# Reading side-chain substitutions in a minibinder against a ribosomal subunit interface protein

The target is a ribosomal subunit interface protein, or possibly one domain of it, from an unclassified Candidatus Omnitrophota bacterium. Its site is a surface of β-strands where hydrophobic side chains mix with histidines, threonines and charged residues.

Target sequence: MKRFIELKHVKAKDHVRGLLEELMDRLEHKLRHFTADAVSLHVLFEENGRHALFRAAVTCHVPGHTVAAHEEQRSPGAAIRRAFAELERQLEKRKATRRHERLVRRSKRNRPGARVGAEEESVNAQ

The starting design is a helical minibinder of 93 residues: GLTLQEQWKVLSEILERLAKEKGFSSDDAFMISAGFLAVIALFQQLRGEGKEGISKEDFIATFKEISGEEWNKYVDVHFEAFLLLRAEVEAHD

The predicted pose of the binder on its target:
Amino acid sequence: MKRFIELKHVKAKDHVRGLLEELMDRLEHKLRHFTADAVSLHVLFEENGRHALFRAAVTCHVPGHTVAAHEEQRSPGAAIRRAFAELERQLEKRKATRRHERLVRRSKRNRPGARVGAEEESVNAQ
Amino acid sequence: GLTLQEQWKVLSEILERLAKEKGFSSDDAFMISAGFLAVIALFQQLRGEGKEGISKEDFIATFKEISGEEWNKYVDVHFEAFLLLRAEVEAHD
């Protein structure tokens, strides 16, 4: 997984980097079914010094699409954790959709535009 | 030539500058910066295929195919950033 971290106006950079590395490692494990070179992650994290607000955007590019989440919170940990949680939720939803599409697309299709038939897939077979 | 890391940094700076110059809100500017992965993915794809240029029309179609829906309204800014990134990379090749 290729990683790019941008910290803007952040005072406690080492603490923020430590939390980000932990969450990125967890995300990389969940994305191990992709080729590592095909996955990119961008973390944009900003402190608004005027109001002590923190914004986190976590963007993940996987083959064929980009998924993103962003949060604004009064705690850097809250902003980061919530952004990663939402990103992971979106990735899990996409993974379930792609699994269904693959199962329908296997040798059951005889004509273009035919609707899906999911009952014959052997989900527990491997 | 510019390394991948240098390209990412250059593009991030270009997007920040364009958002500021064009007067985008803080929320829009943040989202524009967060969308650079789609630009980088497209830029690297075209260089790997040996293509030297892309029409704006083809860029828009491909960018929307690669990116999430939340970046569709920023596609023009991202196209301008793509062109500026290409110019920077070519200047260092």
């Amino acid at each position: 997984m290729k990683r790019f971290i941008e910290l803007k106006h952040v005072k406690a950079k080492d603490h923020v980097r430590g939390l980000l590395e932990e969450l990125m490692d967890r995300l990389e494990h969940k994305l191990r079914h992709f080729t590592a070179d095909a996955v990119s992650l961008h973390v944009l994290f900003e402190e608004n010094g005027r109001h002590a607000l923190f914004r986190a955007a976590v963007t993940c590019h996987v083959p064929g699409h980009t998924v993103a989440a962003h949060e604004e919170q009064r705690s850097p940990g809250a902003a980061i954790r919530r952004a990663f949680a939402e990103l992971e939720r979106q990735l899990e939803k996409r993974k379930a959709t792609r699994r269904h599409e693959r199962l329908v697309r296997r040798s059951k299709r005889n004509r273009p535009g035919a609707r899906v038939g999911a009952e014959e897939e052997s989900v527990n077979a491997q | 030539g510019l390394t991948l890391q240098e390209q990412w940094k250059v593009l991030s700076e270009i997007l920040e500058r364009l958002a500021k110059e064009k007067g985008f809100s803080s929320d829009d500017a943040f989202m524009i910066s967060a969308g650079f992965l789609a630009v980088i993915a497209l830029f690297q794809q075209l260089r790997g295929e040996g293509k030297e240029g892309i029409s704006k029309e083809d860029f828009i179609a491909t960018f929307k195919e690669i990116s999430g829906e939340e970046w569709n309204k920023y596609v023009d800014v991202h196209f301008e950033a793509f062109l500026l990134l290409r110019a920077e990379v070519e200047a260092h090749d």

Every structure and every statement about binding here comes from computation, not from experiment. Each variant is built on the best design so far, called the template, and compared with it.

## 1. Ala34→Tyr

Ala34, in helix 2 of the binder, hydrogen-bonds through its backbone to the target's Thr59. With tyrosine here, predicted binding is much weaker. The variant has no reliable placement on the target, probably because the helix lies too close to the strands to admit a large ring.

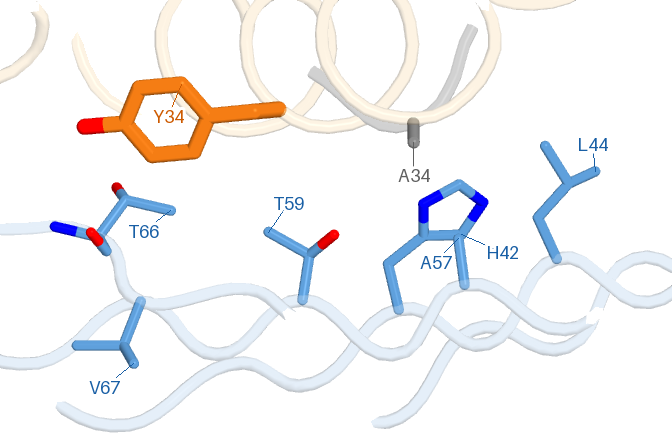
Ala34→Tyr overlaid on the template's pose near target Ala57 and Thr59, with the old side chain gray, the new one orange and target residues blue. These views use one predicted model apiece and draw its polar contacts as dashes; some don't hold up in repeat predictions, and the text doesn't count them.

## 2. Ser33→Leu and Ile66→Asp

Ser33 in helix 2 grazes target Lys8, His42 and Leu44, while Ile66 in helix 3 shares a backbone-to-backbone hydrogen bond with target Thr66. Predicted affinity falls sharply, and the binding arrangement becomes uncertain. Leucine may crowd the strands, or aspartate may bring a poorly accommodated charge; the two effects cannot be separated.

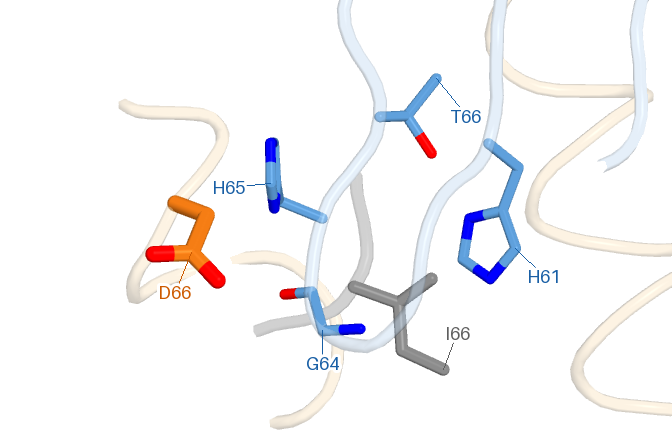
Ile66→Asp overlaid on the template's pose, beside target His61, His65 and Thr66.

## 3. Trp71→Tyr

Trp71 in helix 4 rests against the target's Ala68. The substitution is expected to hurt. No dependable complex emerges, but a small residue such as alanine leaves room above the strand, which tryptophan's double ring plausibly covers better than tyrosine does.

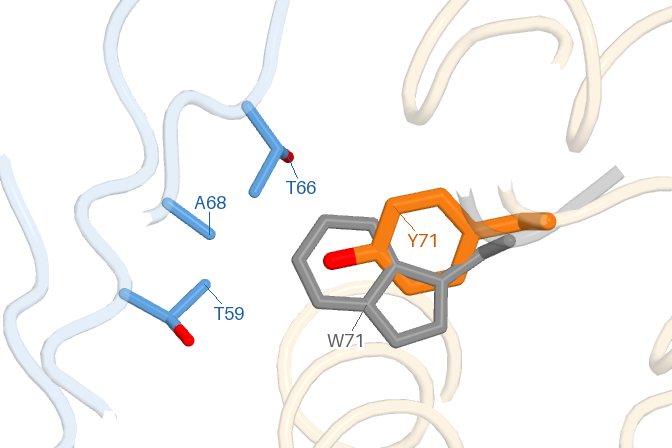
Trp71→Tyr overlaid on the template's pose, with target Thr59, Thr66 and Ala68.

## 4. Ser26→Glu and Glu65→Ser

Ser26 in helix 2 hydrogen-bonds to target Arg55, whereas Glu65 in helix 3 has no lasting partner on the target. The calculation disfavors the pair and cannot place the binder with confidence. Glutamate could attract arginine, yet it may be too long for the position serine occupies. An indirect effect of losing Glu65 is also possible.

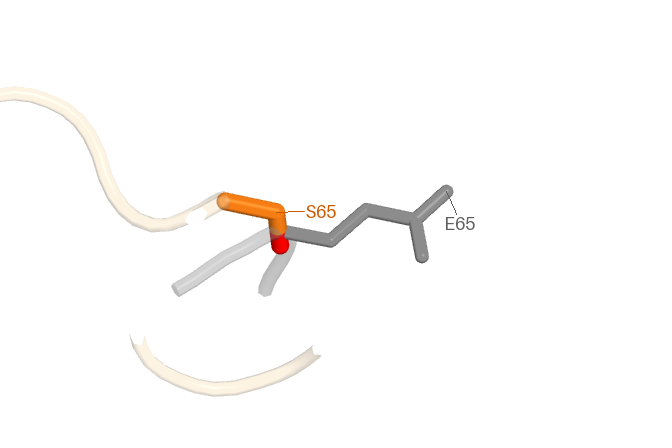
Glu65→Ser overlaid on the template's pose, with no target residue near enough to draw.

## 5. Lys9→Phe and Trp71→Thr

Lys9 in helix 1 makes no consistent target contact, and Trp71 covers target Ala68. Predicted affinity is far lower, with no settled pose. Loss of the broad tryptophan ring would fit variant 3, although the new phenylalanine may add a cost of its own.

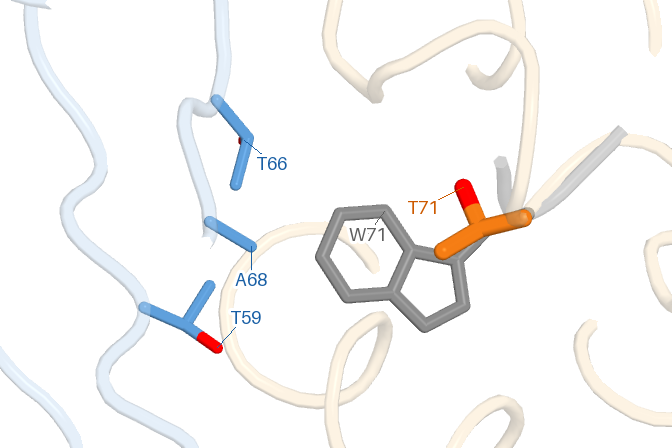
Trp71→Thr overlaid on the template's pose, near target Thr59, Thr66 and Ala68.

## 6. Glu16→Tyr

Glu16 in helix 1 forms a salt bridge with the target's Lys8. Tyrosine is strongly disfavored by the calculation. Its contacts cannot be read reliably, but a bulky neutral ring cannot replace a charge pair, which likely explains the loss.

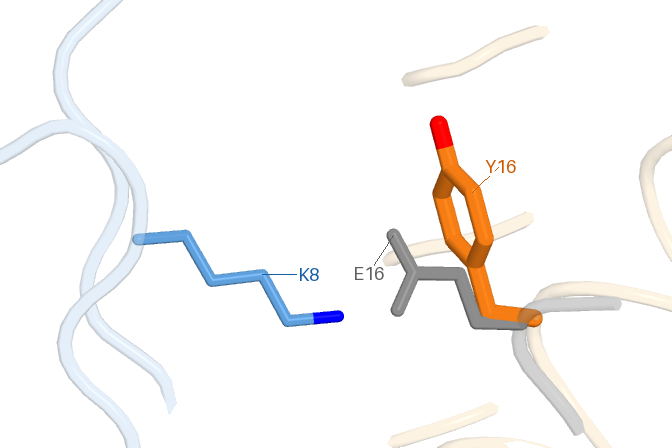
Glu16→Tyr overlaid on the template's pose, next to target Lys8.

## 7. Ser33→His and Ala34→Ile

These helix 2 neighbors both face the strands, Ser33 brushing target Lys8, His42 and Leu44, and Ala34 bonding to target Thr59. Predicted binding is far weaker, and the binder finds no convincing position. As in variants 1 and 2, a small residue here has grown, suggesting that this stretch has little spare room.

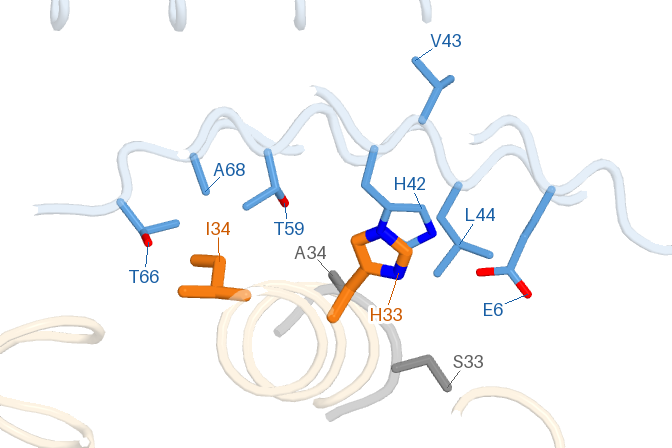
Ser33→His and Ala34→Ile overlaid on the template's pose, among target residues including His42, Leu44 and Thr59.

## 8. Ile66→Val

The binder's Ile66 pairs its backbone with that of target Thr66. On trimming it to valine, predicted affinity falls, and the pose is no longer trustworthy. Valine offers the same backbone groups, so the known contact does not explain the result.

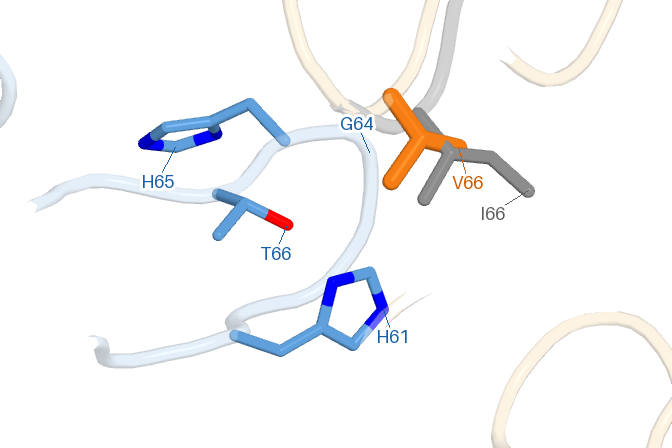
Ile66→Val overlaid on the template's pose, beside target His61, His65 and Thr66.

## 9. Leu4→Asp and Phe36→Leu

Leu4 in helix 1 lies against target Lys2, and Phe36 in helix 2 against target Phe4 and His42. Together the substitutions are expected to hurt badly. No clear binding mode remains. Any attraction between aspartate and the lysine may fail to repay the lost nonpolar packing, but neither substitution is tested alone.

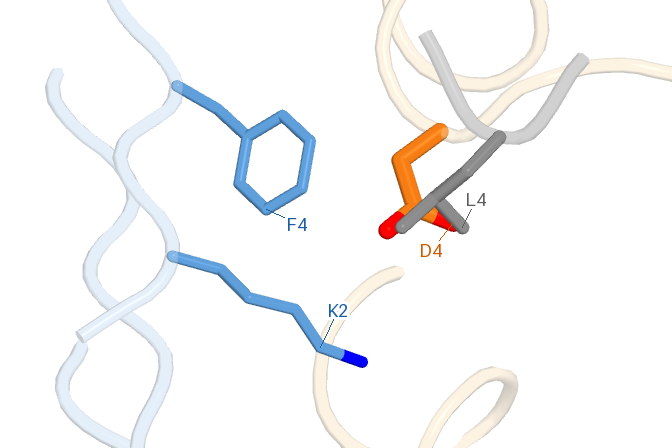
Leu4→Asp, with target Lys2 and Phe4.

## 10. Asp27→Glu

Asp27 in helix 2 makes a salt bridge with target Arg55. Predicted affinity is lower with glutamate, and the complex is poorly defined. Since the charge is unchanged, the extra methylene probably spoils the geometry of the pairing.

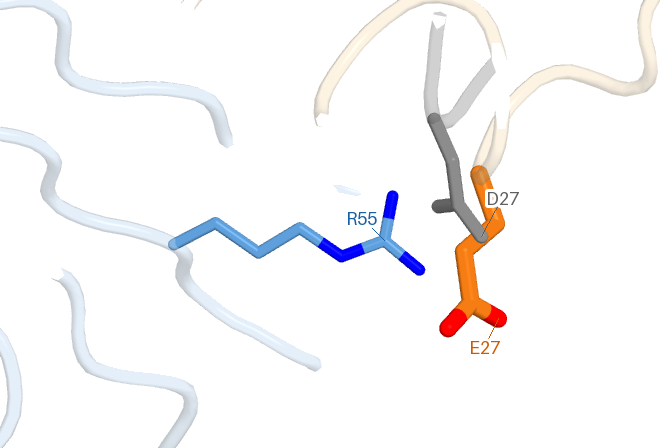
Asp27→Glu, with target Arg55.

## 11. Trp8→Phe and Gly68→Pro

Trp8 in helix 1 leans on target Lys2 and Phe4, while Gly68, in a loop, has no regular contact with the target. Predicted affinity rises, and this variant becomes the template.

Phe8 sits against target Phe4 and Glu6, and Pro68 skims target Thr66 and Ala68. The binder's Leu4 and Leu37 now also reach target Phe4, and Leu37 adds target Cys60. The smaller ring may let the helices settle more closely, and proline may stiffen the loop; either could be responsible.

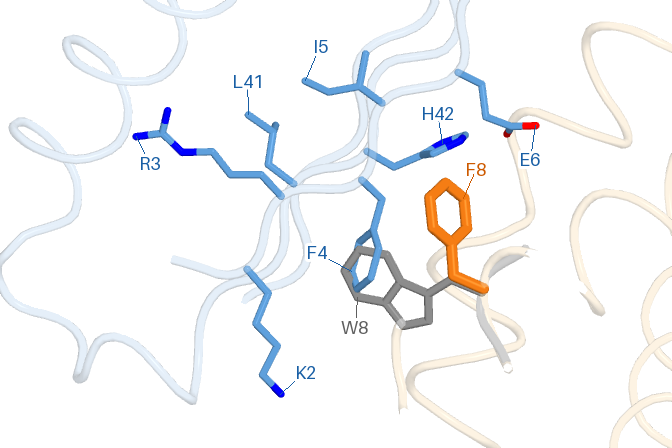
Trp8→Phe, among target residues including Lys2, Phe4 and Glu6.

## 12. Ala41→Ile

Ala41 in helix 2 touches the target's His61. The calculation favors isoleucine, which is carried forward. Its partner is still His61, so the likely benefit is fuller coverage of the histidine ring by a larger nonpolar side chain.

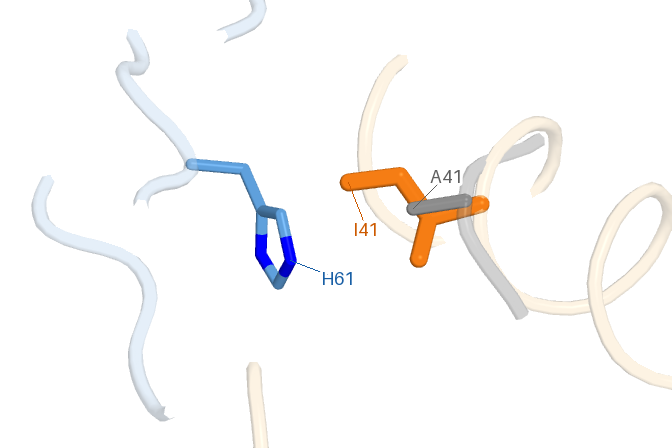
Ala41→Ile, with target His61.

## 13. Phe30→Tyr

In the template, Phe30 of helix 2 nestles among target Leu44, Glu46, Arg55, Ala56 and Ala57. Adding a hydroxyl makes predicted binding much weaker.

Of those partners, Tyr30 keeps only Arg55. The binder's Ser26 also loses its hydrogen bond to that arginine, and its Phe36 leaves target Phe4 and His42. The patch apparently cannot accommodate the polar tip, so the disturbance spreads along the helix.

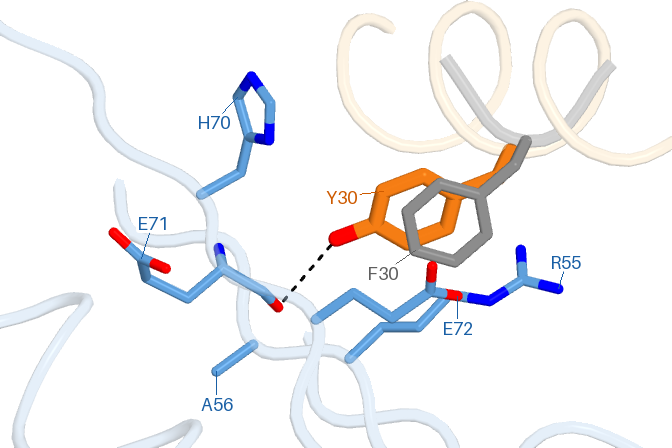
Phe30→Tyr with the template overlaid on the variant's pose, near target Arg55, Ala56 and His70.

## 14. Asp27→Asn and Phe30→Ala

Asp27 pairs with target Arg55 but also lies near the like-charged target Glu72. Phe30 fills the patch around target Leu44 and Ala57. Predicted affinity falls steeply, leaving no credible pose. Any relief of repulsion seems outweighed by removing the salt bridge, the ring, or both.

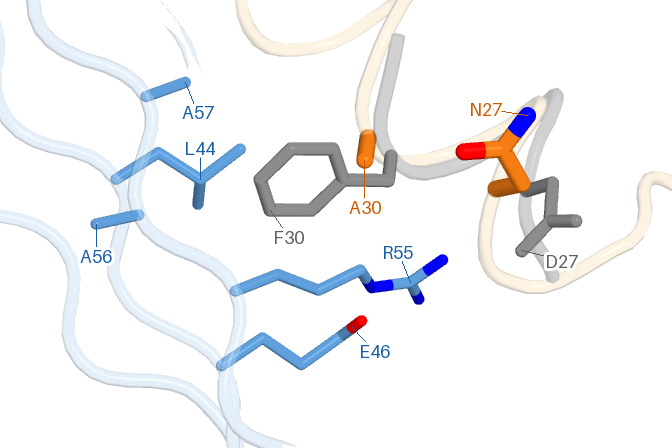
Asp27→Asn and Phe30→Ala overlaid on the template's pose, near target Leu44, Arg55 and Ala57.

## 15. Phe36→Ala and Ile66→Gln

Phe36 contacts target Phe4 and His42, while Ile66, in the current template, only grazes target Thr66. Predicted binding is stronger, and both substitutions enter the template.

Gln66 restores the backbone hydrogen bond with target Thr66. Ala36 scarcely reaches target His42, but helix 1 takes up the space: Phe8 now meets that histidine, and Gln5 rests on target Phe4 and hydrogen-bonds to the backbone of target Arg3. In exchange, hydrogen bonds from Ser33 to target Lys8 and from Glu70 to target His70 disappear, as does Leu37's contact with target His61. The gain may come from this repacking, from the backbone pairing, or from both.

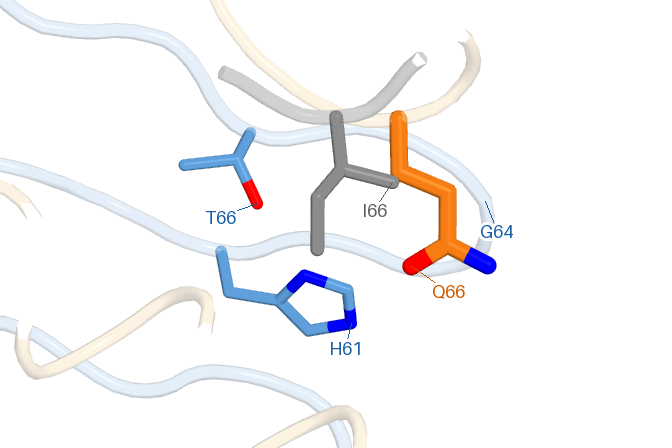
Ile66→Gln, with target His61, Gly64 and Thr66.

## 16. Met31→Thr and Glu70→Gln

Met31 in helix 2 lies against target His70, which Glu70 in helix 4 now only brushes. Predicted affinity is essentially unchanged, and the template is kept. Thr31 has no persistent target contact, and Gln70 lightly touches target Ala68. The contact with His70 may contribute little, unless the substitutions offset each other.

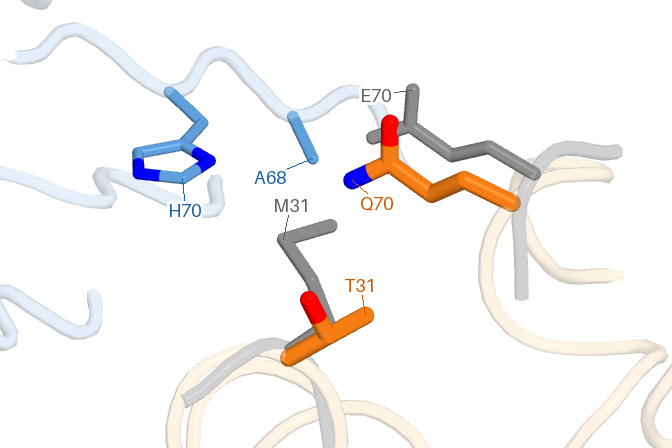
Met31→Thr and Glu70→Gln, with target Ala68 and His70.

## The resulting design

The best design is variant 15, which carries Trp8→Phe, Phe36→Ala, Ala41→Ile, Ile66→Gln and Gly68→Pro. Its predicted binding is far stronger than that of the starting design, and its interface is modelled with confidence.

Final sequence: GLTLQEQFKVLSEILERLAKEKGFSSDDAFMISAGALAVIILFQQLRGEGKEGISKEDFIATFKEQSPEEWNKYVDVHFEAFLLLRAEVEAHD

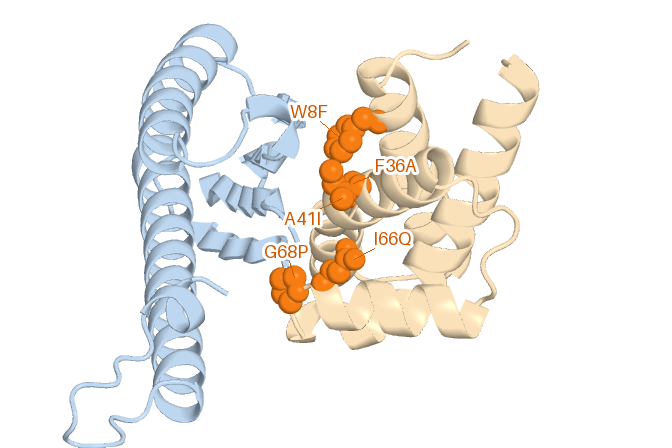
The whole final complex, with the target pale blue, the binder pale orange and side chains that differ from the start as orange spheres.

## What this target wants from a binder

The predictions favor a closely fitted helix 2 lying across the strands. Its Phe30 covers the patch around target Leu44 and Ala57, Leu37 spans the region of target His42 and Thr59, and isoleucine at position 41 suits target His61 better than alanine does. Binder positions 33 and 34 appear best kept small.

Around this core, the favored polar pairings are Glu16 with target Lys8 in the starting design, and the short Ser26 and Asp27 with target Arg55. On one flank, the binder's Leu4, Gln5 and Phe8 gather around target Phe4. On the other, Gln66 pairs its backbone with target Thr66, Pro68 rests on the same threonine, and the broad Trp71 covers target Thr59, Thr66 and Ala68. Phe8 with Pro68, and Ala36 with Gln66, are supported only as pairs.

The calculations argue against bulk at binder position 34, a hydroxyl on Phe30, a smaller side chain at 71 and tyrosine in place of Glu16. They also warn against assuming that conservative substitutions are safe, since both Asp27→Glu and Ile66→Val lower predicted affinity.